# Side-chain replacements in a minibinder against a polyketide cyclase family protein

The surface this binder covers combines helix, strand and loop, with aromatic, aliphatic and methionine side chains alongside several glycines. It belongs to the target, a polyketide cyclase/dehydrase/lipid transport protein.

Target sequence: MTEQDFALRYDRWFLPFSVPLGLGPRRARIRLAAGALEVRMGWAFRARIPLDAIRTAAPAPGRVTGWGVHGFAGDWLVNGSARGLVRLEVDPAASARMMGIPVPLRRLRLSVTDPAAFVAAVRSVA

Starting 73-residue minibinder: SLIDELFKLFREMFKLQANGDSEEARKEYRRLKREAKKILREILREFKKSGSSKKSARIAIRLFAAYHFFFLP

Backbone model:
């Protein structure tokens, strides 16, 4: 299986806040690799999601509650933009870390620069 | 201090985000968020009034960003 990298999407206005906070594009990663999807937004969020746990992947346009990392009860939003949103459903729950704290990950929304390519790639290997 | 109080609230809010799965936990989270917002406003008001150093201003901006970019509305 070939590794594929995808970019977290950042709104232009958010970039000057994200970089000094350590959440900018250089410290972000969406990587589809053998066996797992790796997602990172700086120091604030890190997850390794087994591909066999990804039940659905789909575009999920809609409003966001904020920028950065937001979540509760296994439902997480990791975004630099309100655009390019995709949603993953994960079962069994994957382990993620939010600010270094272990949290369950059951549903994940991400802002992706190329959401169609990302969804297609995940569907082809999940 | 106000900053210490804010960090205590942030820690409790993170615990609720990580462990909470009830309406009681969501109510407590919203209560703590309101309290944190009040303290953050007071901190920002003090920094504006004092004409504080650039270091103090950077701290206030980081606290403002943390409040807005990591916590559920």
């Amino acid at each position: 299986m070939t590794e594929q990298d995808f970019a977290l999407r950042y709104d232009r206005w958010f970039l000057p806040f994200s970089v000094p906070l350590g959440l900018g594009p250089r410290r972000a990663r969406i990587r589809l690799a053998a066996g797992a999807l790796e997602v990172r937004m700086g120091w604030a969020f890190r997850a390794r999601i087994p591909l066999d746990a990804i039940r659905t992947a789909a575009p999920a346009p809609g409003r966001v509650t904020g920028w950065g990392v937001h979540g509760f009860a296994g439902d997480w939003l990791v975004n630099g933009s309100a655009r390019g949103l995709v949603r993953l459903e994960v079962d069994p729950a994957a382990s993620a870390r939010m600010m270094g704290i272990p949290v369950p990950l059951r549903r994940l929304r991400l802002s992706v620069t190329d959401p169609a390519a990302f969804v297609a790639a995940v569907r082809s290997v999940a | 201090s106000l900053i210490d109080e804010l960090f205590k609230l942030f820690r409790e809010m993170f615990k609720l985000q990580a462990n909470g799965d009830s309406e009681e936990a969501r109510k407590e989270y919203r209560r703590l968020k309101r309290e944190a917002k009040k303290i953050l406003r007071e901190i920002l008001r003090e920094f504006k009034k004092s004409g504080s150093s650039k270091k103090s201003a950077r701290i206030a901006i980081r606290l403002f960003a943390a409040y807005h970019f990591f916590f559920l509305p």

All structures and binding changes here are computed predictions, not experimental observations. Each trial makes replacements in the template, the best binder so far.

## Trial 1: Leu16Ala, Gln17Val and Phe69Tyr

Problem: Do Leu16Ala, Gln17Val and Phe69Tyr favour predicted binding or disfavour it?

Solution: They disfavour it. Neither the starting design nor this variant, altered in helices 1 and 3, is placed reliably on the target, so contacts cannot explain why.

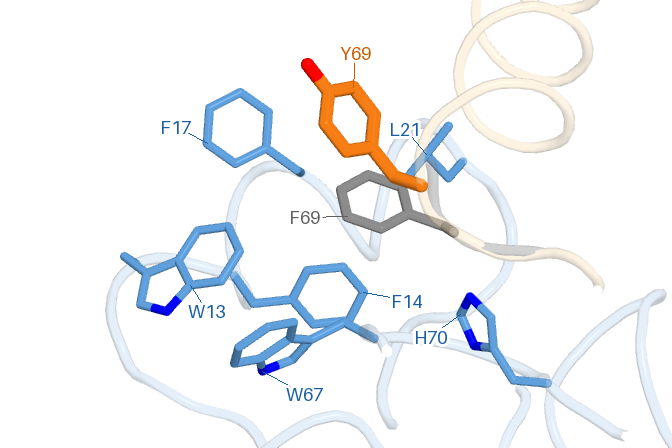
Phe69Tyr, with the old side chain gray, the new one orange, and target residues including Phe17, Leu21 and Trp67 blue. Only one of the repeated predictions is pictured each time, with dashes for its possible hydrogen bonds; the text goes by what most predictions agree on, which may be fewer bonds.

## Trial 2: Asp21Ala, Ala65Glu and Phe71Leu

Problem: What would you expect Asp21Ala, Ala65Glu and Phe71Leu to do to binding strength?

Solution: They are predicted to weaken it. With these loop and helix 3 replacements, the binder's position remains too uncertain to interpret.

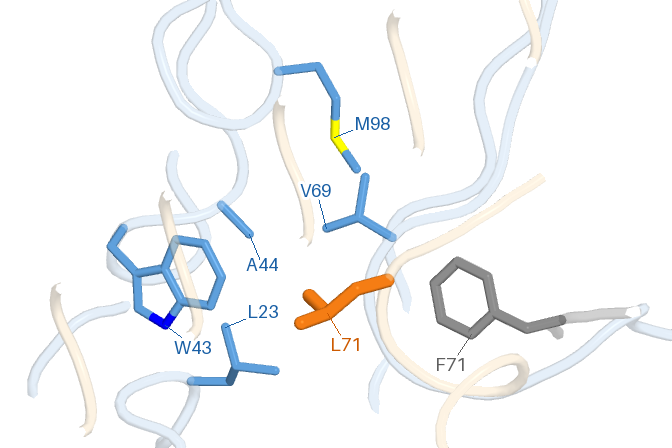
Phe71Leu near target Leu23, Trp43 and Met98, with the old binder laid onto the new pose.

## Trial 3: Phe69Ala

Problem: Is Phe69Ala expected to enhance or reduce affinity?

Solution: It is expected to do neither. Removing this ring from helix 3 leaves the docking unresolved.

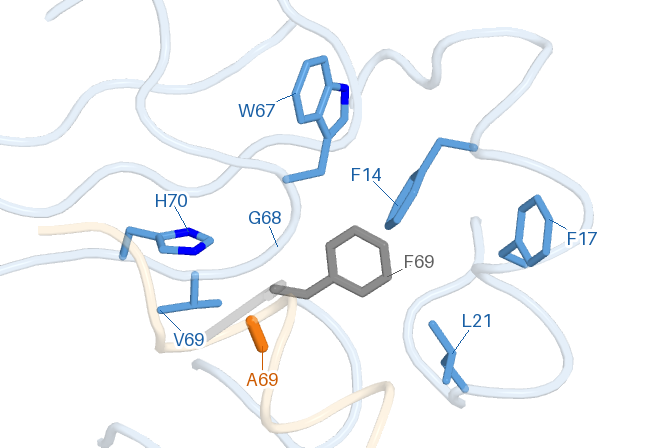
Phe69Ala near target Phe14, Phe17 and Leu21.

## Trial 4: Arg26Met

Problem: Before Arg26Met goes on the order sheet, does it hurt predicted binding?

Solution: No, it is essentially neutral. Helix 2 loses a positive charge, but no dependable interface emerges. The starting design remains the template.

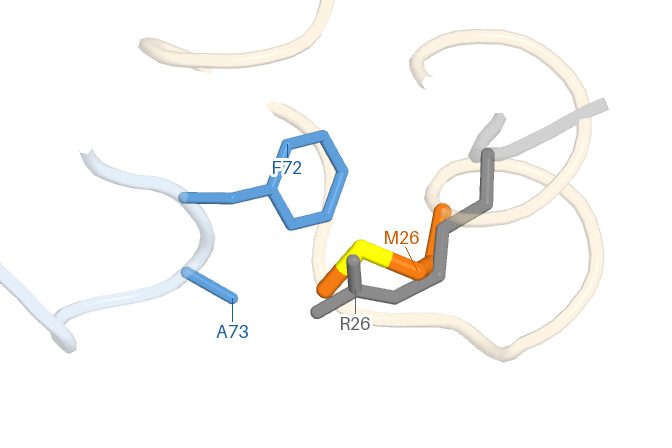
Arg26Met beside target Phe72 and Ala73.

## Trial 5: Arg62Leu

Problem: Would dropping Arg62Leu mean missing a better binder?

Solution: Yes, it is predicted to bind better. The binder now takes a definite position, with Leu62 in helix 3 against target Leu21. Leucine probably suits this nonpolar spot better than charged arginine. This becomes the template.

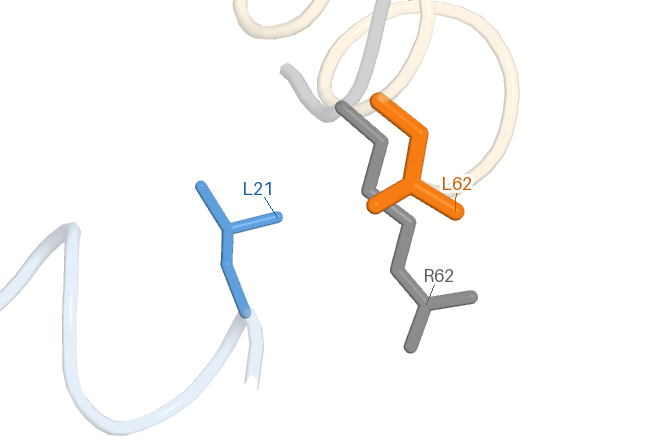
Arg62Leu beside target Leu21.

## Trial 6: Gly20Trp

Problem: Does Gly20Trp make the binder bind better?

Solution: No, modelled binding is worse. The binder's loop glycine grazes target Phe72 and Ala73; with tryptophan, the placement becomes uncertain. The loop may need glycine's small size or flexibility.

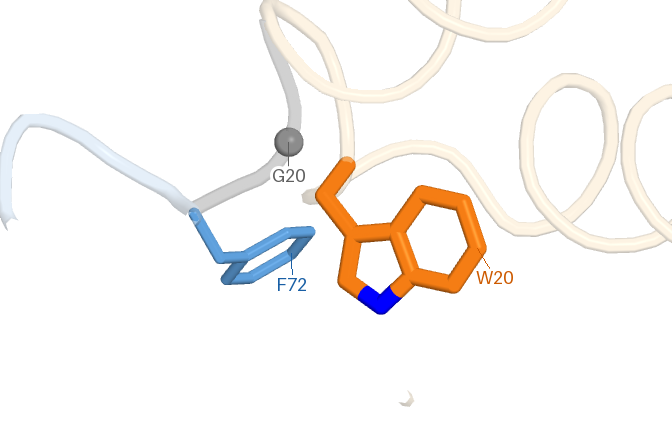
Gly20Trp beside target Phe72.

## Trial 7: Phe14Leu

Problem: Does Phe14Leu favour predicted binding or disfavour it?

Solution: It favours it. In helix 1, phenylalanine meets target Met98, Met99 and Ile101. Leucine keeps the Met98 and Ile101 contacts, while binder Phe70 gains contact with target Met98. The smaller side chain may let neighbouring groups settle together. Leu14 joins the template.

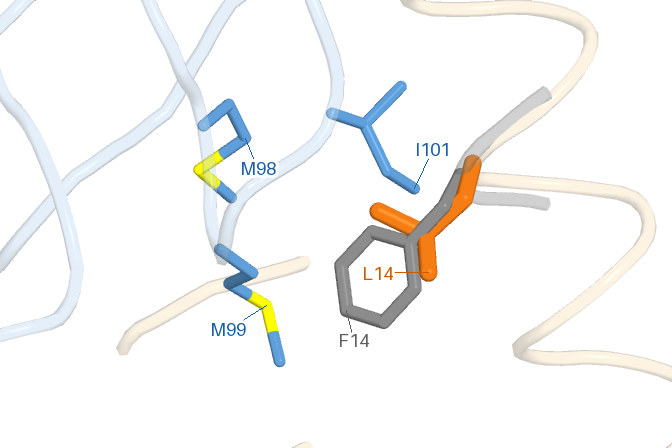
Phe14Leu among target Met98, Met99 and Ile101.

## Trial 8: Ala65Leu and Phe69Ala

Problem: What would you expect Ala65Leu with Phe69Ala to do to binding, if anything?

Solution: The pair is predicted to strengthen it. Binder Ala65 only brushes target Leu21, whereas Leu65 rests against target Phe17 and Leu21. Binder position 69 gives up packing with target Phe14, Phe17 and Leu21, keeps its backbone hydrogen bond to target Val69, and adds one to target His70.

Moving bulk one turn along helix 3 may improve the fit, though neither replacement is tested alone on this template. Both carry forward.

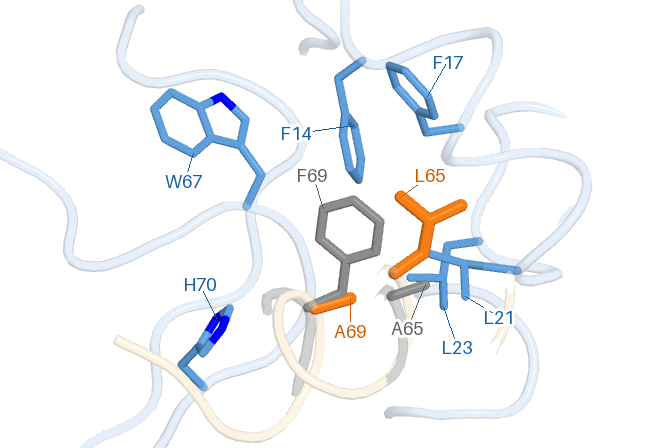
Ala65Leu and Phe69Ala near target Phe17, Leu21 and His70.

## Trial 9: Gly20Phe and Ala69Gln

Problem: Are Gly20Phe and Ala69Gln together expected to enhance or reduce affinity?

Solution: They are expected to reduce it sharply. In the template, Gly20 skims target Phe72 and Ala73, and Ala69 bonds to the backbone of target Val69. The variant has no trustworthy placement; either larger side chain could cause crowding.

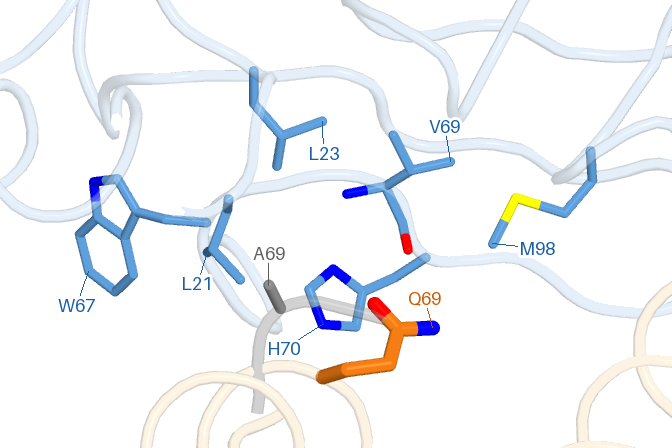
Ala69Gln, laid onto the earlier design's pose, near target Trp67, Val69 and His70.

## Trial 10: Arg26Glu

Problem: Before Arg26Glu is ordered, does it hurt binding?

Solution: Yes, predicted binding suffers. Both side chains lie against target Phe72, but an aromatic face generally suits arginine's positive charge better than glutamate's negative one, which may explain the decline.

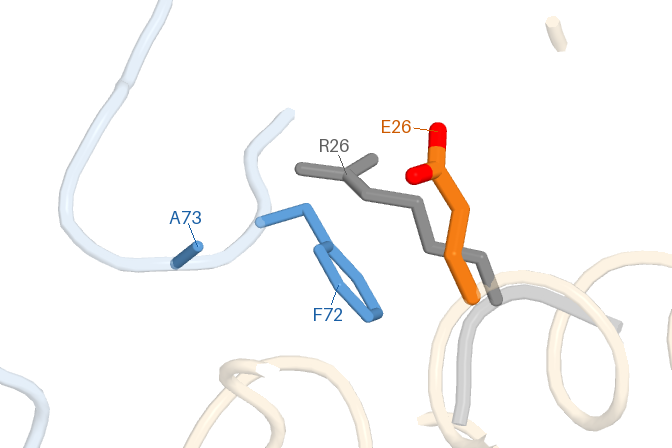
Arg26Glu beside target Phe72 and Ala73.

## Trial 11: Arg26Gln

Problem: Would leaving out Arg26Gln mean missing a better binder?

Solution: No, computed binding declines. Glutamine still meets target Phe72, but binder Leu72 loses its backbone hydrogen bond to target His70. Arginine seems useful in this pose; the neutral result for methionine comes from a template without a settled interface.

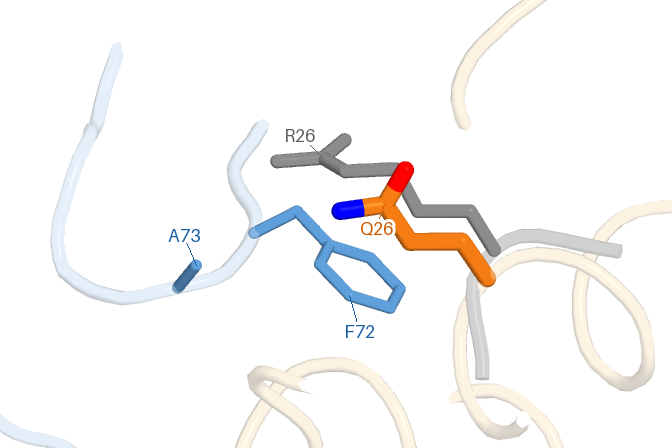
Arg26Gln beside target Phe72 and Ala73.

## Trial 12: Pro73Thr

Problem: Does Pro73Thr improve binding?

Solution: No, predicted binding stays about the same. Either residue at the binder's tail leans on target Thr65, suggesting the proline ring is dispensable. The template keeps Pro73.

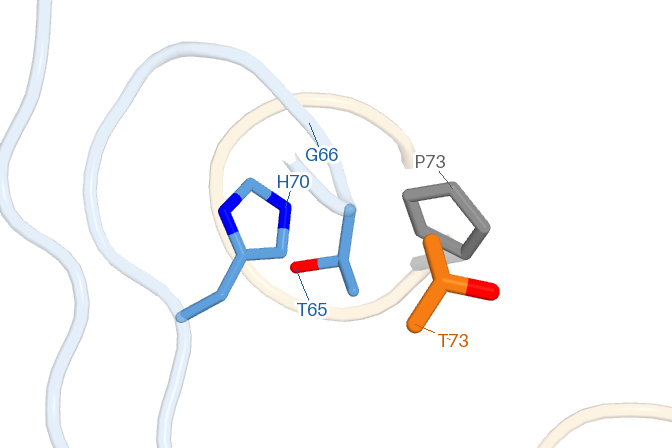
Pro73Thr near target Thr65, Gly66 and His70.

## Trial 13: Tyr29Phe

Problem: Does Tyr29Phe favour modelled binding or disfavour it?

Solution: It disfavours it. Both rings reach from helix 2 to target Phe72, so the contacts do not explain the hydroxyl's value.

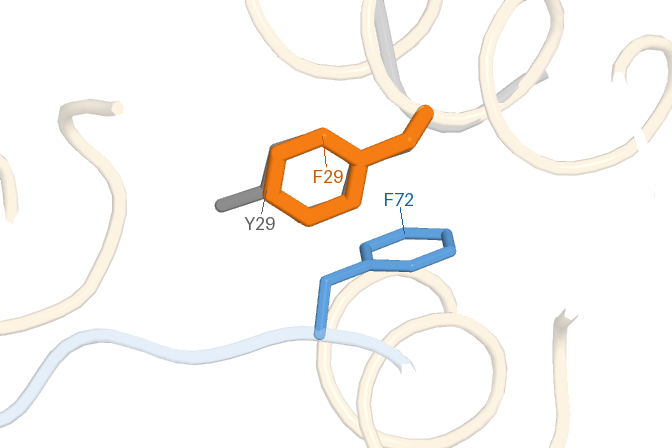
Tyr29Phe beside target Phe72.

## Trial 14: Lys15Arg, Glu42Lys and Leu72Ala

Problem: What would you expect Lys15Arg, Glu42Lys and Leu72Ala to do to binding strength?

Solution: They are predicted to strengthen it greatly. Binder positions 15 and 42, in helices 1 and 2, make no lasting target contact before or after. In the tail, Ala72 keeps leucine's backbone hydrogen bond to target His70, while binder Ala69 loses its own bond to that residue. These contacts leave the gain unexplained, and no single replacement can take credit. All three enter the template.

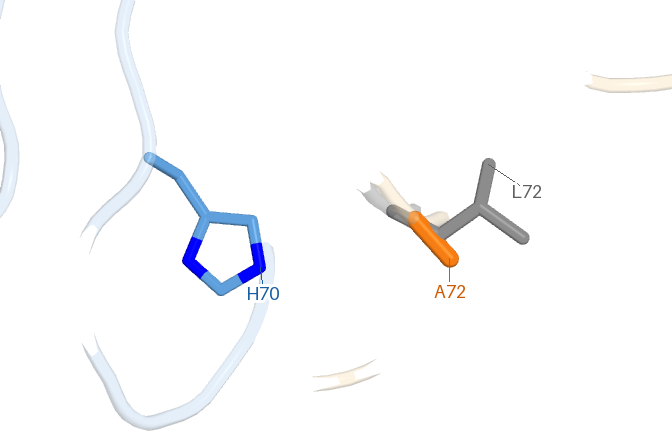
Leu72Ala beside target His70.

## Trial 15: Ala72Ile

Problem: Is Ala72Ile expected to enhance or reduce affinity?

Solution: A large reduction is expected. Isoleucine trades the backbone hydrogen bond to target His70 for packing against target Gly71, and binder Gln17 loses its packing there. Branching close to the backbone may displace the tail, since leucine, branched farther out, keeps the bond.

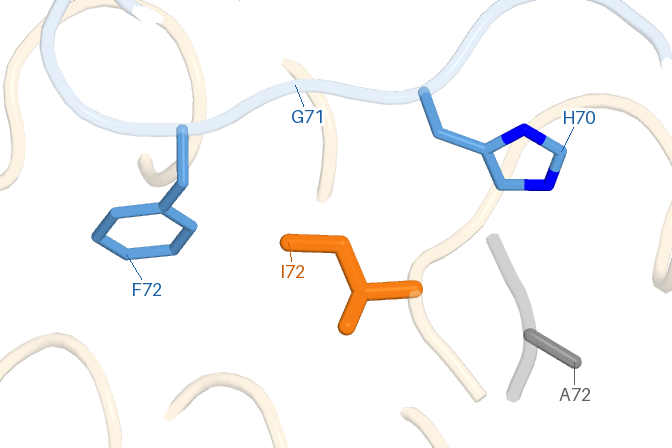
Ala72Ile near target His70, Gly71 and Phe72.

## Trial 16: Phe70Tyr

Problem: Before Phe70Tyr goes on the order sheet, does it hurt binding?

Solution: Yes, predicted binding suffers badly. Phe70 in helix 3 nestles among target Leu23, Trp43, Ala44, Val69, Met98 and Met99. Tyrosine gains a hydrogen bond to the backbone of target Leu21 but loses the Trp43 and Val69 contacts, and binder Gln17 stops packing against target Gly71. Accommodating the hydroxyl probably shifts the ring within this nonpolar pocket.

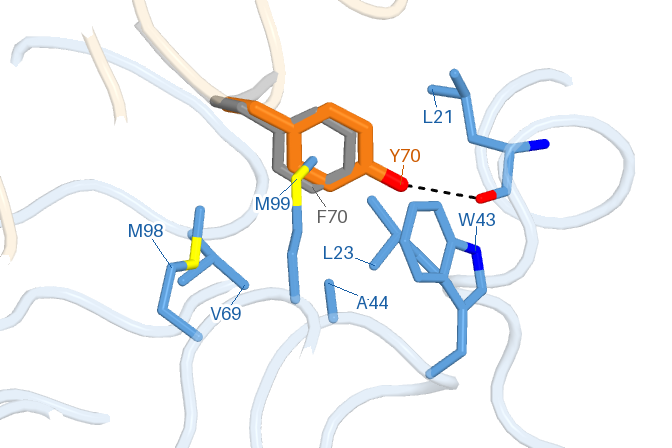
Phe70Tyr among target Leu21, Leu23, Trp43, Val69 and Met98.

## Trial 17: Ala66Gly, Ala69Ser and Ala72Lys

Problem: Would dropping Ala66Gly, Ala69Ser and Ala72Lys mean missing a better binder?

Solution: No, computed binding falls steeply. Binder position 66 still grazes target Leu21, and positions 69 and 72 keep their backbone bonds to target Val69 and His70, respectively. The contacts offer no explanation, though glycine might destabilise helix 3, or the polar side chains might be costly to bury.

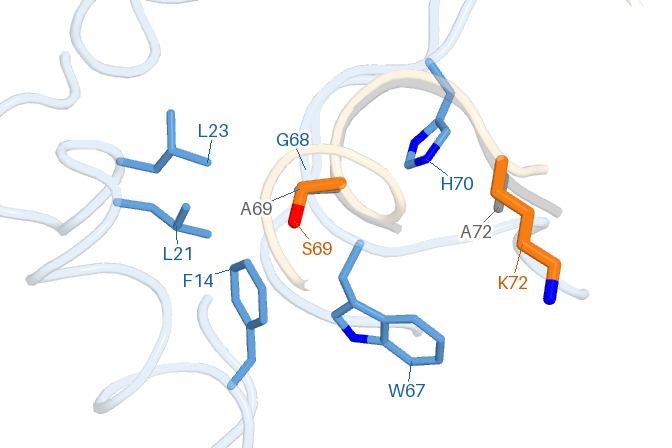
Ala69Ser and Ala72Lys near target Leu21, Trp67 and His70.

## Trial 18: Ala18Ile, Leu65Ile and Phe70Ile

Problem: Do Ala18Ile, Leu65Ile and Phe70Ile improve binding?

Solution: No, predicted binding is far worse. In the template, Ala18 of helix 1 lightly touches target Ile101 through Pro104, Leu65 covers target Phe17 and Leu21, and Phe70 fills its pocket. With the isoleucines, the binder cannot be placed reliably. All are hydrophobic, so shape may be responsible, but their effects cannot be separated.

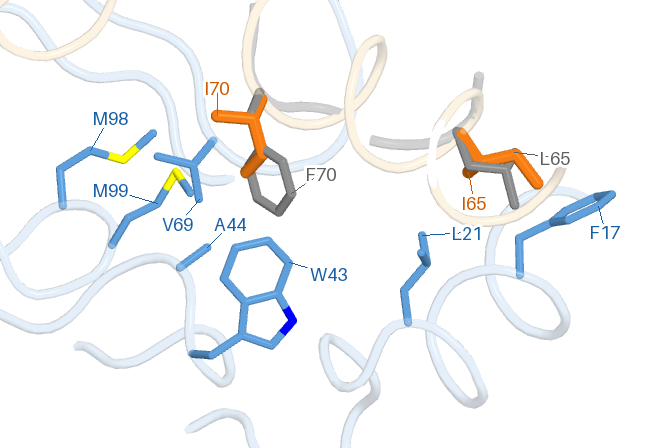
Leu65Ile and Phe70Ile near target Phe17, Leu21, Trp43 and Met98.

## The resulting design and the target's preferences

The best design comes from trial 14 and is predicted to bind far better than the start, with a confidently modelled interface. It carries Phe14Leu, Lys15Arg, Glu42Lys, Arg62Leu, Ala65Leu, Phe69Ala and Leu72Ala.

Final sequence: SLIDELFKLFREMLRLQANGDSEEARKEYRRLKREAKKILRKILREFKKSGSSKKSARIAILLFLAYHAFFAP

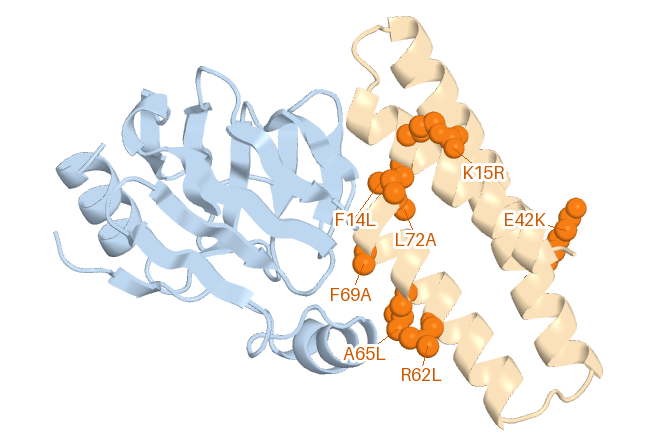
The final complex, with the target pale blue, the binder pale orange and the replaced side chains as orange spheres.

The predictions favour a nonpolar centre, with binder Phe70 in the pocket around target Trp43 and Met98. Leucines suit the surrounding patches: in the final complex, binder Leu14 meets target Met98, Met99 and Ile101, binder Leu62 meets target Pro20, and binder Leu65 meets target Phe17 and Leu21.

Around target Phe72, they favour keeping the binder's positive Arg26 and aromatic Tyr29, alongside Leu16. Nearby, binder Gln17 hydrogen-bonds to the backbone of target Gly71. The binder's own backbone bonds to target Val69 through Ala69, and to target His70 through His68 and Ala72. Small side chains at binder positions 69 and 72 feature in the favoured combinations, while position 73 accepts proline or threonine.

The predictions argue against bulk at binder position 20, glutamate or glutamine at 26, phenylalanine at 29, arginine at 62, tyrosine at 70 and isoleucine at 72.